The target is bile acid beta-glucosidase from Legionella.

Target sequence: MQHELFEQQLASFNNLWNTAIVPFFEKFLASIAHFDPRRDTIMRGIERTWTNYVQLHVSLERNILLQFKNEKLTQTQVKFINGYLADMKKSLQQDQQILRQAINDRKHALNYPLPMPTLEEQIEAHQIFPDNPAYYKPSF

Starting minibinder sequence: MSEEEEEEGKALFERVMNGDGPLSPEEYLKVLKYRYKQRKKSFKRLIRALRNGENPDDLEDED

Modelled complex:
Amino acid sequence: MQHELFEQQLASFNNLWNTAIVPFFEKFLASIAHFDPRRDTIMRGIERTWTNYVQLHVSLERNILLQFKNEKLTQTQVKFINGYLADMKKSLQQDQQILRQAINDRKHALNYPLPMPTLEEQIEAHQIFPDNPAYYKPSF
Amino acid sequence: MSEEEEEEGKALFERVMNGDGPLSPEEYLKVLKYRYKQRKKSFKRLIRALRNGENPDDLEDED
Repeated sequence: MQHELFEQQLASFNNLWNTAIVPFFEKFLASIAHFDPRRDTIMRGIERTWTNYVQLHVSLERNILLQFKNEKLTQTQVKFINGYLADMKKSLQQDQQILRQAINDRKHALNYPLPMPTLEEQIEAHQIFPDNPAYYKPSF
Repeated sequence: MSEEEEEEGKALFERVMNGDGPLSPEEYLKVLKYRYKQRKKSFKRLIRALRNGENPDDLEDED
């Protein structure tokens, strides 16, 4: 009986993983490539989505492990549970760092738009007047 | 995920952890896919160990 509920939770997690979570992060990273960092709502949405993924993942794993909390566990099983929980925390922190670096790489790329020439380059190539407010426009 | 894809994702993960950037969005996706697969394997191994009550290192990887 306990194993039937456990198998149902595992199947649900695999389905979420394969049909929702992975494709969502594909779309998420693609949106970073076209993202304007001045639109904070999109950035907060990206960070909130990652936080929800981590919380869902942790919640599913902890809920499954709690089903064994009141079982008589061997020393070996207790050792593996404790090791897994420690490794999970470290692994999720590393994945969060990876996501933050991906966002930062895109922010730096967008803040330094290589195809937008400097004012001096614009003056040289296109004879831009000094009073032209292009110097203060966004880099697009 | 093929062995070639897994090795590429692992190599890109090591680059990120060593600060060897920047990576493209496609490369970051490969890193995250590698990391997701490793977590899936780790969770399945734990579950098999809890079912068997023994050492999970003796179990084969499936899926």

Every structure and binding effect described here is computed, not measured.

Q: Binder Y28 lies against target L29, I98, Q101 and A102 and hydrogen-bonds to D105, while binder K37 has no lasting contact. What does Y28W+K37I do?

A: It is predicted to be very damaging, and the starting design is kept. The binder can no longer be placed reliably, so there are no new contacts to read. Tryptophan may be too bulky for the tyrosine's site.

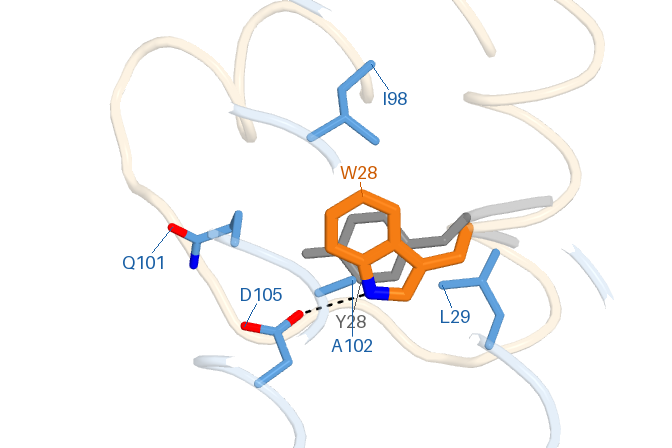
Y28W beside target L29, I98, Q101, A102 and D105, with the old side chain gray, the new one orange and the target's residues blue. In every panel, a dashed line is a polar contact in that particular model; a bond that most other predictions lack is treated as absent in the text.

Q: Binder F13 rests on target I98, and the backbone of binder L23 hydrogen-bonds to target D105. How does F13Y+L23R fare?

A: It underperforms in silico and is dropped. Y13 hydrogen-bonds to target Q94, but R23 holds no contact and the binder shifts. Losing the loop's attachment to D105 may outweigh the new bond.

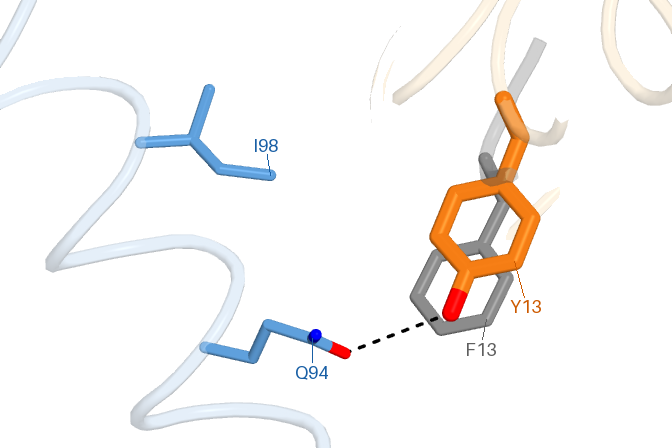
F13Y with target Q94 and I98.

Q: Binder G53, in a loop, only grazes target T74 and Q77. What happens with Y28W+G53H, which also replaces the tyrosine bonded to target D105?

A: This is a far poorer predicted binder than the start, again without a dependable placement. The mutation shared with the first trial is Y28W, making tryptophan the likely cause, though it is never tested alone.

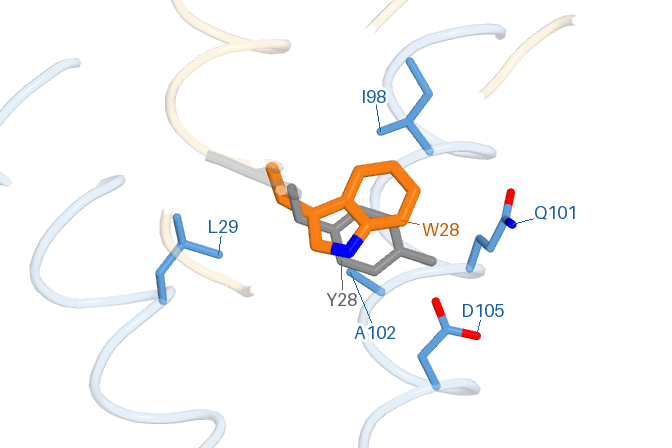
Y28W among target L29, I98, Q101, A102 and D105.

Q: Binder R35 forms a salt bridge with target D95 and hydrogen-bonds to S91 and Q94, while binder F13 touches target I98. What comes of F13N+R35L?

A: The pair is expected to reduce affinity sharply and is discarded. No reliable complex emerges. Leucine cannot replace arginine's polar bonds, and asparagine offers little hydrophobic surface, so either could be responsible.

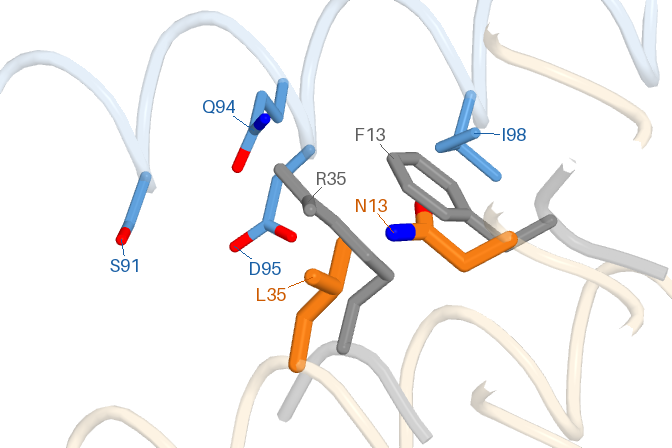
F13N+R35L with target S91, Q94, D95 and I98.

Q: Binder G19 sits in a loop with no regular partner, and I47, on the binder's second helix, touches target F6. What is the effect of G19H+I47L?

A: It outperforms the start in silico and becomes the best design so far. H19 hydrogen-bonds to target Q101, L47 lies against target E7, and binder F43 gains target A11. The added loop bond or the adjusted helix packing could explain the gain.

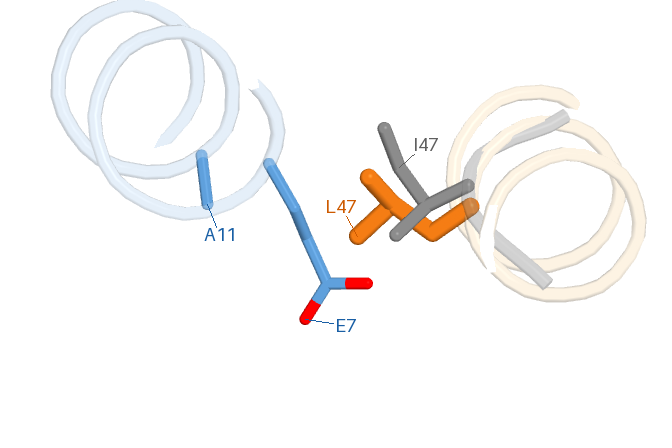
I47L near target E7 and A11, with the old binder overlaid on the new pose.

Q: Binder G21 skims target Q101, and binder Y28 spans target L29, I98, Q101, A102 and D105. How does G21S+Y28H compare?

A: The variant is predicted to bind more weakly and is set aside. S21 changes little. H28 still hydrogen-bonds to D105 but loses target L29 and I98, suggesting that tyrosine's hydrophobic reach matters alongside its polar tip.

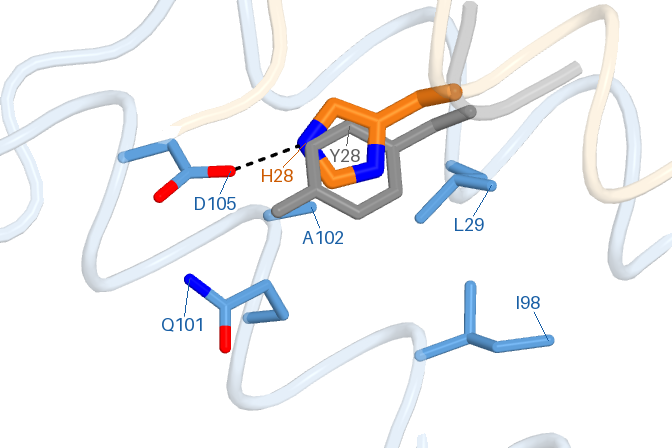
Y28H with target L29, I98, Q101, A102 and D105.

Q: On the binder's second helix, S42 brushes target D87 and L46 leans on target F80. What does S42R+L46R bring?

A: It is predicted to be tolerated, with no clear change, and is not adopted. R42 forms a salt bridge with D87, while R46 touches target F80 and G83 and hydrogen-bonds to the F80 backbone. The cost of pulling charged groups from water may offset these bonds.

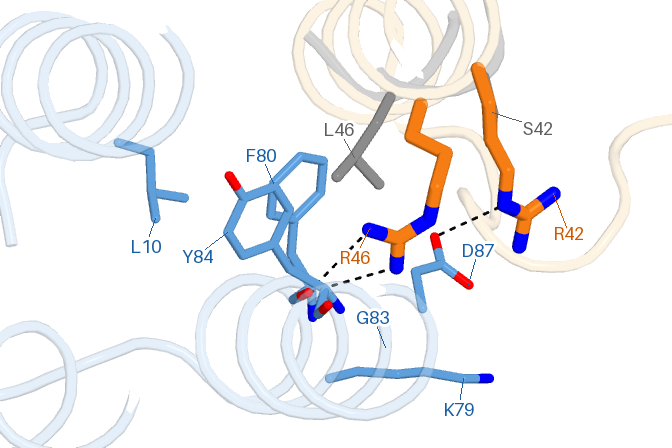
S42R+L46R with target F80, G83, Y84 and D87.

Q: Binder L50 contacts target F6, E7 and F80, and binder L46 shares F80. What about L46R+L50V?

A: This pair is expected to enhance affinity, and both mutations are carried forward. R46 again bonds to the F80 backbone, V50 nestles among target F6, T76, Q77 and F80, and binder L47 gains F6 and F80. Since R46 brings no net gain beside R42, the smaller valine may be what improves the fit, alone or together with arginine.

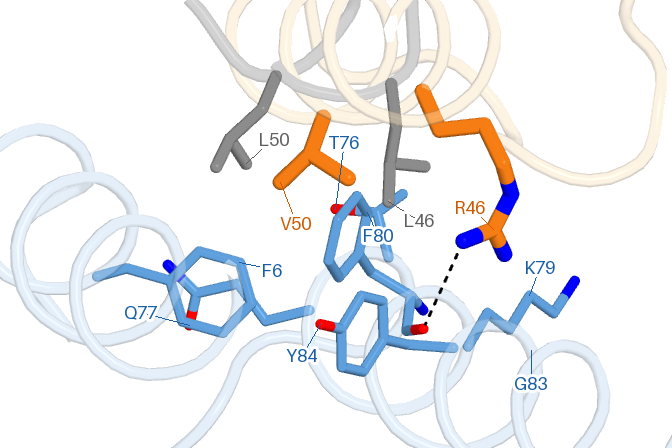
L46R+L50V with target F6, T76, Q77, F80 and G83.

Q: Binder F43 sits among target L10, A11, N14, F80 and Y84, and binder R35 pairs with target D95. How does R35L+F43L turn out?

A: It underperforms the best design so far by a wide margin in silico. L35 loses the salt bridge and hydrogen bonds, and L43 no longer reaches L10 or A11. Both a polar anchor and a hydrophobic patch appear weakened.

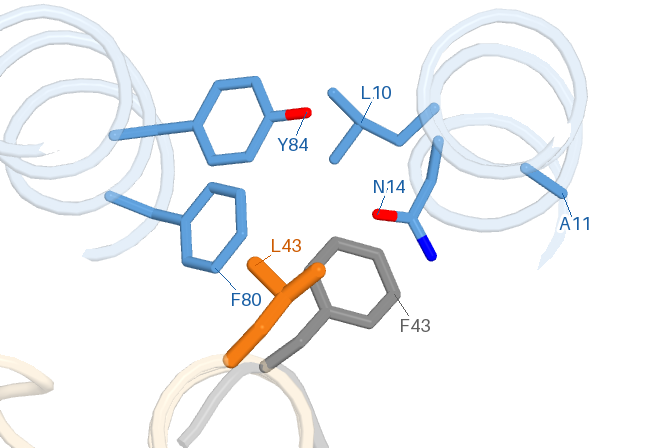
F43L with target L10, A11, N14, F80 and Y84.

Q: Binder M17, on the first helix, lies along target Q94 and Q97, and binder R46 bonds to the backbone of target F80. What follows from M17D+R46D?

A: Much weaker binding is predicted, so neither mutation stays. D17 has no lasting contact, and D46 touches F80 without the hydrogen bond. Aspartate is short and, when charged, cannot donate to a backbone carbonyl, which probably contributes.

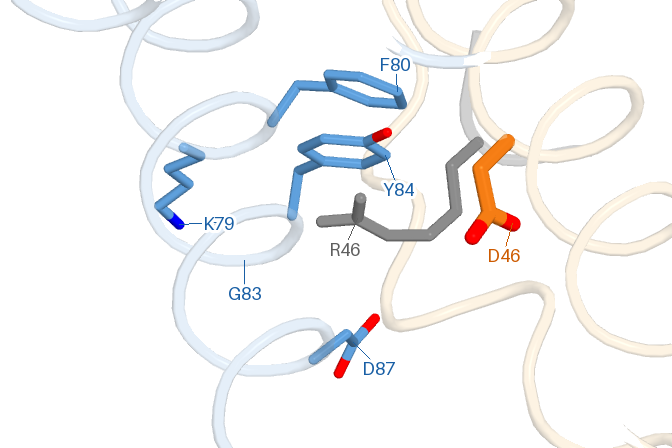
R46D with target K79, F80, G83 and D87.

Q: Binder F13 now rests on target Q94, and N55, in a binder loop, just reaches target K79. What does F13V+N55Y do?

A: The result is a far poorer predicted binder and is not kept. Y55 gains target T76, K79 and F80, but V13 loses contact and binder H19 loses a hydrogen bond to target Q97. The large ring at 13 may help seat the first helix, in a way that contacts elsewhere cannot replace.

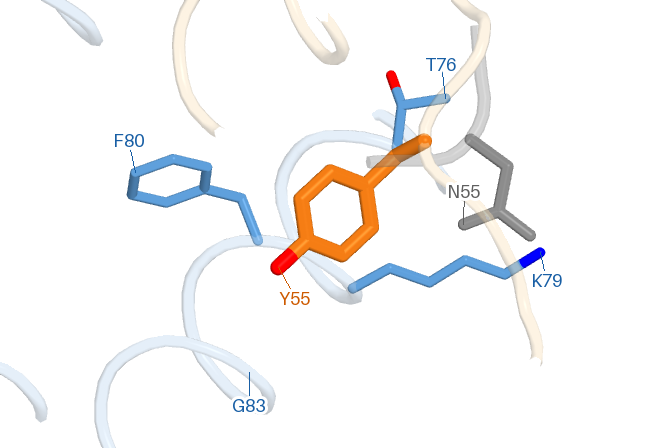
N55Y with target T76, K79, F80 and G83.

Q: Binder V31 lightly meets target I98, and binder R35 bonds to target S91, Q94 and D95. How does V31I+R35K fare?

A: It is predicted to bind more tightly and becomes the best design so far. K35 preserves the salt bridge and hydrogen bonds while lying against Q94 instead of I98, and I31 still only grazes I98. Lysine may fit this polar site more comfortably, although a contribution from isoleucine cannot be excluded.

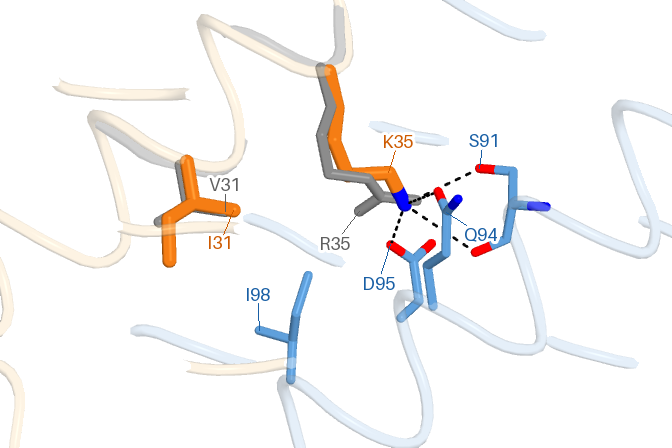
V31I+R35K with target S91, Q94, D95 and I98.

Q: Binder K35 now pairs with target D95, while binder F43 contacts target L10, A11, N14, F80 and Y84. What happens with K35Q+F43K?

A: A large drop in affinity is expected, and the pair is rejected. Q35 only skims target Q94 and I98, and K43 retains just Y84. The likely problem is removing charge where it has a partner while adding it to a mostly hydrophobic patch.

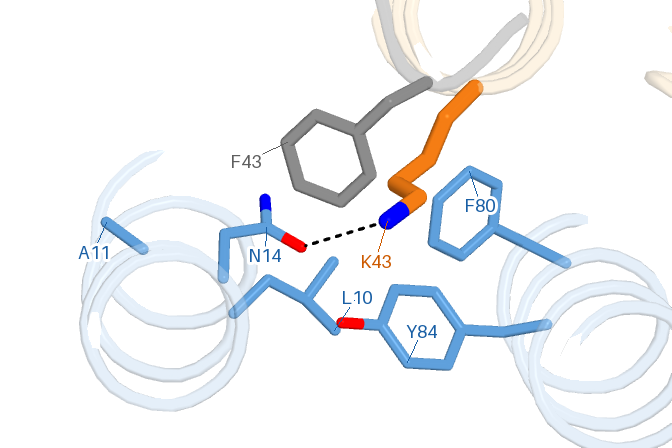
F43K with target L10, A11, N14, F80 and Y84.

Q: Binder L32 lies against target F25, E26 and L29, whereas binder K40 has no regular partner. What is the effect of L32M+K40Q?

A: Predicted binding is about the same, so the best design so far stands. M32 covers the same residues and Q40 stays unengaged. Flexible methionine seems an adequate substitute for leucine here.

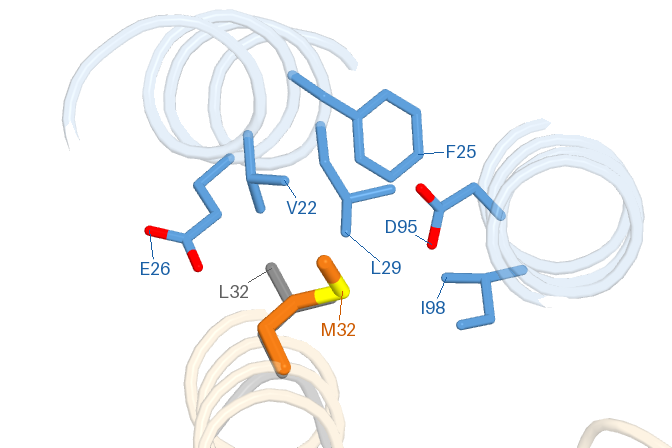
L32M with target F25, E26 and L29.

Q: What about L32M+F43Y, which changes both the leucine beside target F25 and the ring touching target L10, A11, N14, F80 and Y84?

A: It performs about equally in silico and is not carried forward. M32 again keeps leucine's contacts. Y43 holds N14, F80 and Y84 but loses L10 and A11, suggesting some latitude at this site as long as the side chain is aromatic.

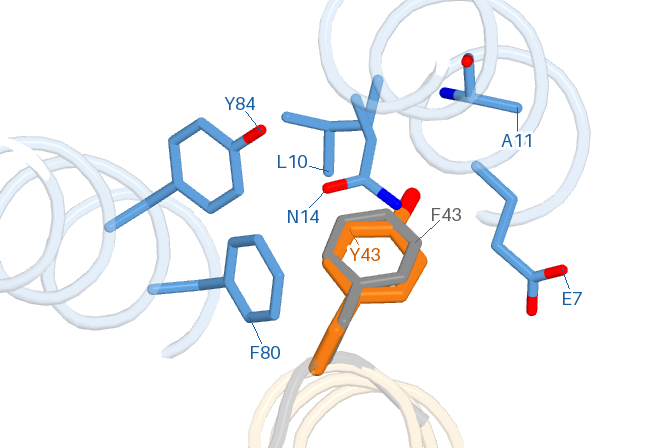
F43Y with target L10, A11, N14, F80 and Y84.

Q: Binder D20, in a loop, brushes target Q101, while binder Y28 lies against target L29 and I98 and hydrogen-bonds to D105 and the backbone of Q101 and A102. What does D20L+Y28L do?

A: It is predicted to be highly damaging and is dropped. L20 finds no regular partner. L28 still touches Q101 and A102 but gives up target L29, I98 and the hydrogen bonds. Leucine probably lacks both the reach and the polar tip that suit this site.

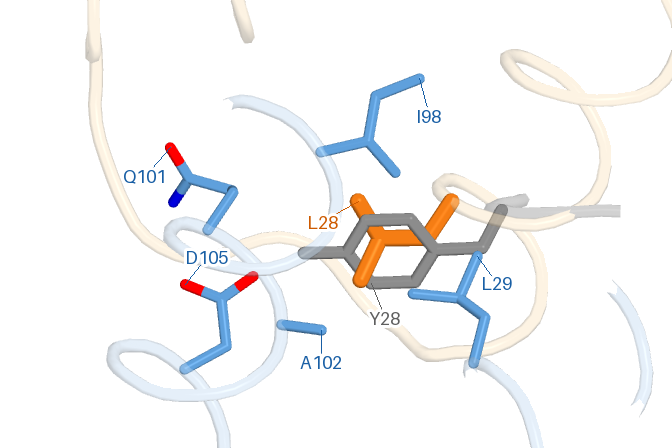
Y28L with target L29, I98, Q101, A102 and D105.

Q: Binder S42 makes glancing contact with target D87, and neighbouring binder F43 occupies the patch around target F80 and Y84. How does S42R+F43Y compare?

A: The mutations are predicted to be tolerated without clear benefit, and neither is kept. R42 again forms a salt bridge with D87, and Y43 sits as before. Both trials containing R42 come out level, so that bridge probably adds little.

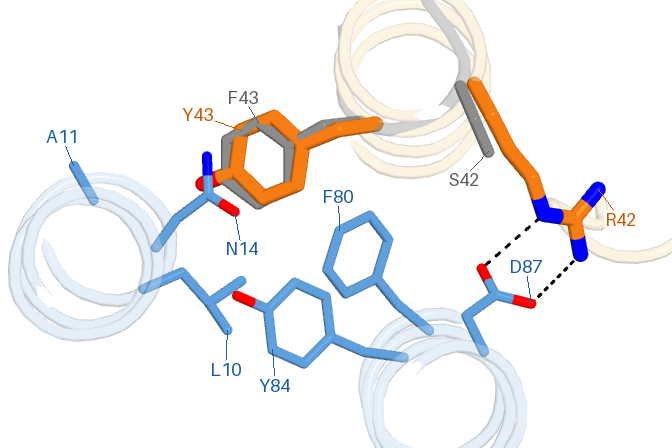
S42R+F43Y with target N14, F80, Y84 and D87.

Q: Binder R46 hydrogen-bonds to the backbone of target K79 and F80, and binder R51 forms a salt bridge with target E7. What comes of R46E+R51I?

A: The pair is expected to reduce affinity greatly and is discarded. E46 touches F80 but loses the backbone bonds and brings its negative charge close to target D87. I51 rests on target H3 and E7 with no salt bridge. Repulsion and the lost polar bonds plausibly share the blame.

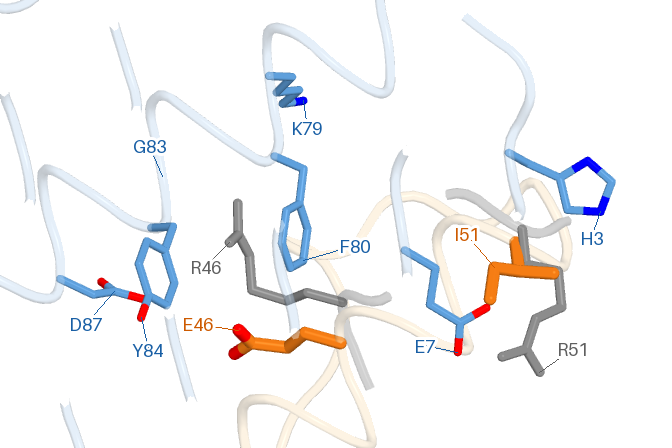
R46E+R51I with target H3, E7, K79, F80 and D87.

Q: Binder L32 covers target F25, E26 and L29, and binder R46 engages target K79, F80 and G83. How does L32I+R46Y turn out?

A: It underperforms heavily in silico, and neither mutation stays. I32 keeps leucine's partners, whereas Y46 retains only F80, without the backbone bonds. That points to the loss of arginine, though isoleucine's branched side chain may also suit the helix less well.

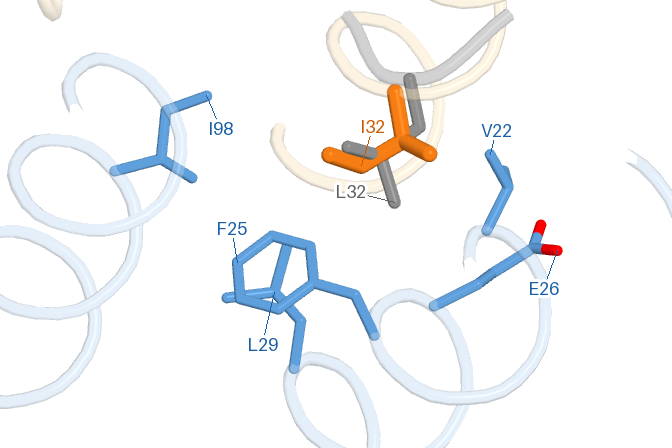
L32I with target V22, F25, E26 and L29.

The best design overall carries G19H+V31I+R35K+L46R+I47L+L50V. It is a far better predicted binder than the start, and its interface is modelled with confidence.

Final sequence: MSEEEEEEGKALFERVMNHDGPLSPEEYLKILKYKYKQRKKSFKRRLRAVRNGENPDDLEDED

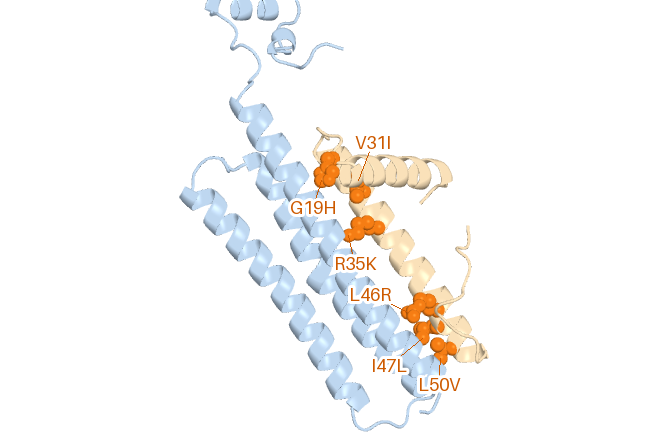
The whole final complex, with the target pale blue, the binder pale orange and the side chains that differ from the start as orange spheres.

Against this target, the predictions favor a binder helix anchored at positions 28, 35, 43 and 46, although paired mutations leave each one's share uncertain. Position 28 does best as tyrosine, reaching target L29 and I98 while bonding to D105. Position 35 calls for a positive charge facing target D95, with lysine in the best design. Position 43 suits phenylalanine or tyrosine against target F80 and Y84, and position 46 suits arginine, which bonds to the backbone of target K79 and F80.

Around these anchors, the predictions favor binder F13 and M17 on the first helix, H19 and L23 in the loop, leucine or methionine at 32, L47 and a compact V50 near target F6 and F80, and R51 opposite target E7. They argue against tryptophan, histidine or leucine at 28, a neutral side chain at 35, leucine or lysine at 43, an acid or tyrosine at 46, and a small residue at 13. Extra contacts, such as a salt bridge from binder position 42, do not by themselves make a better predicted binder.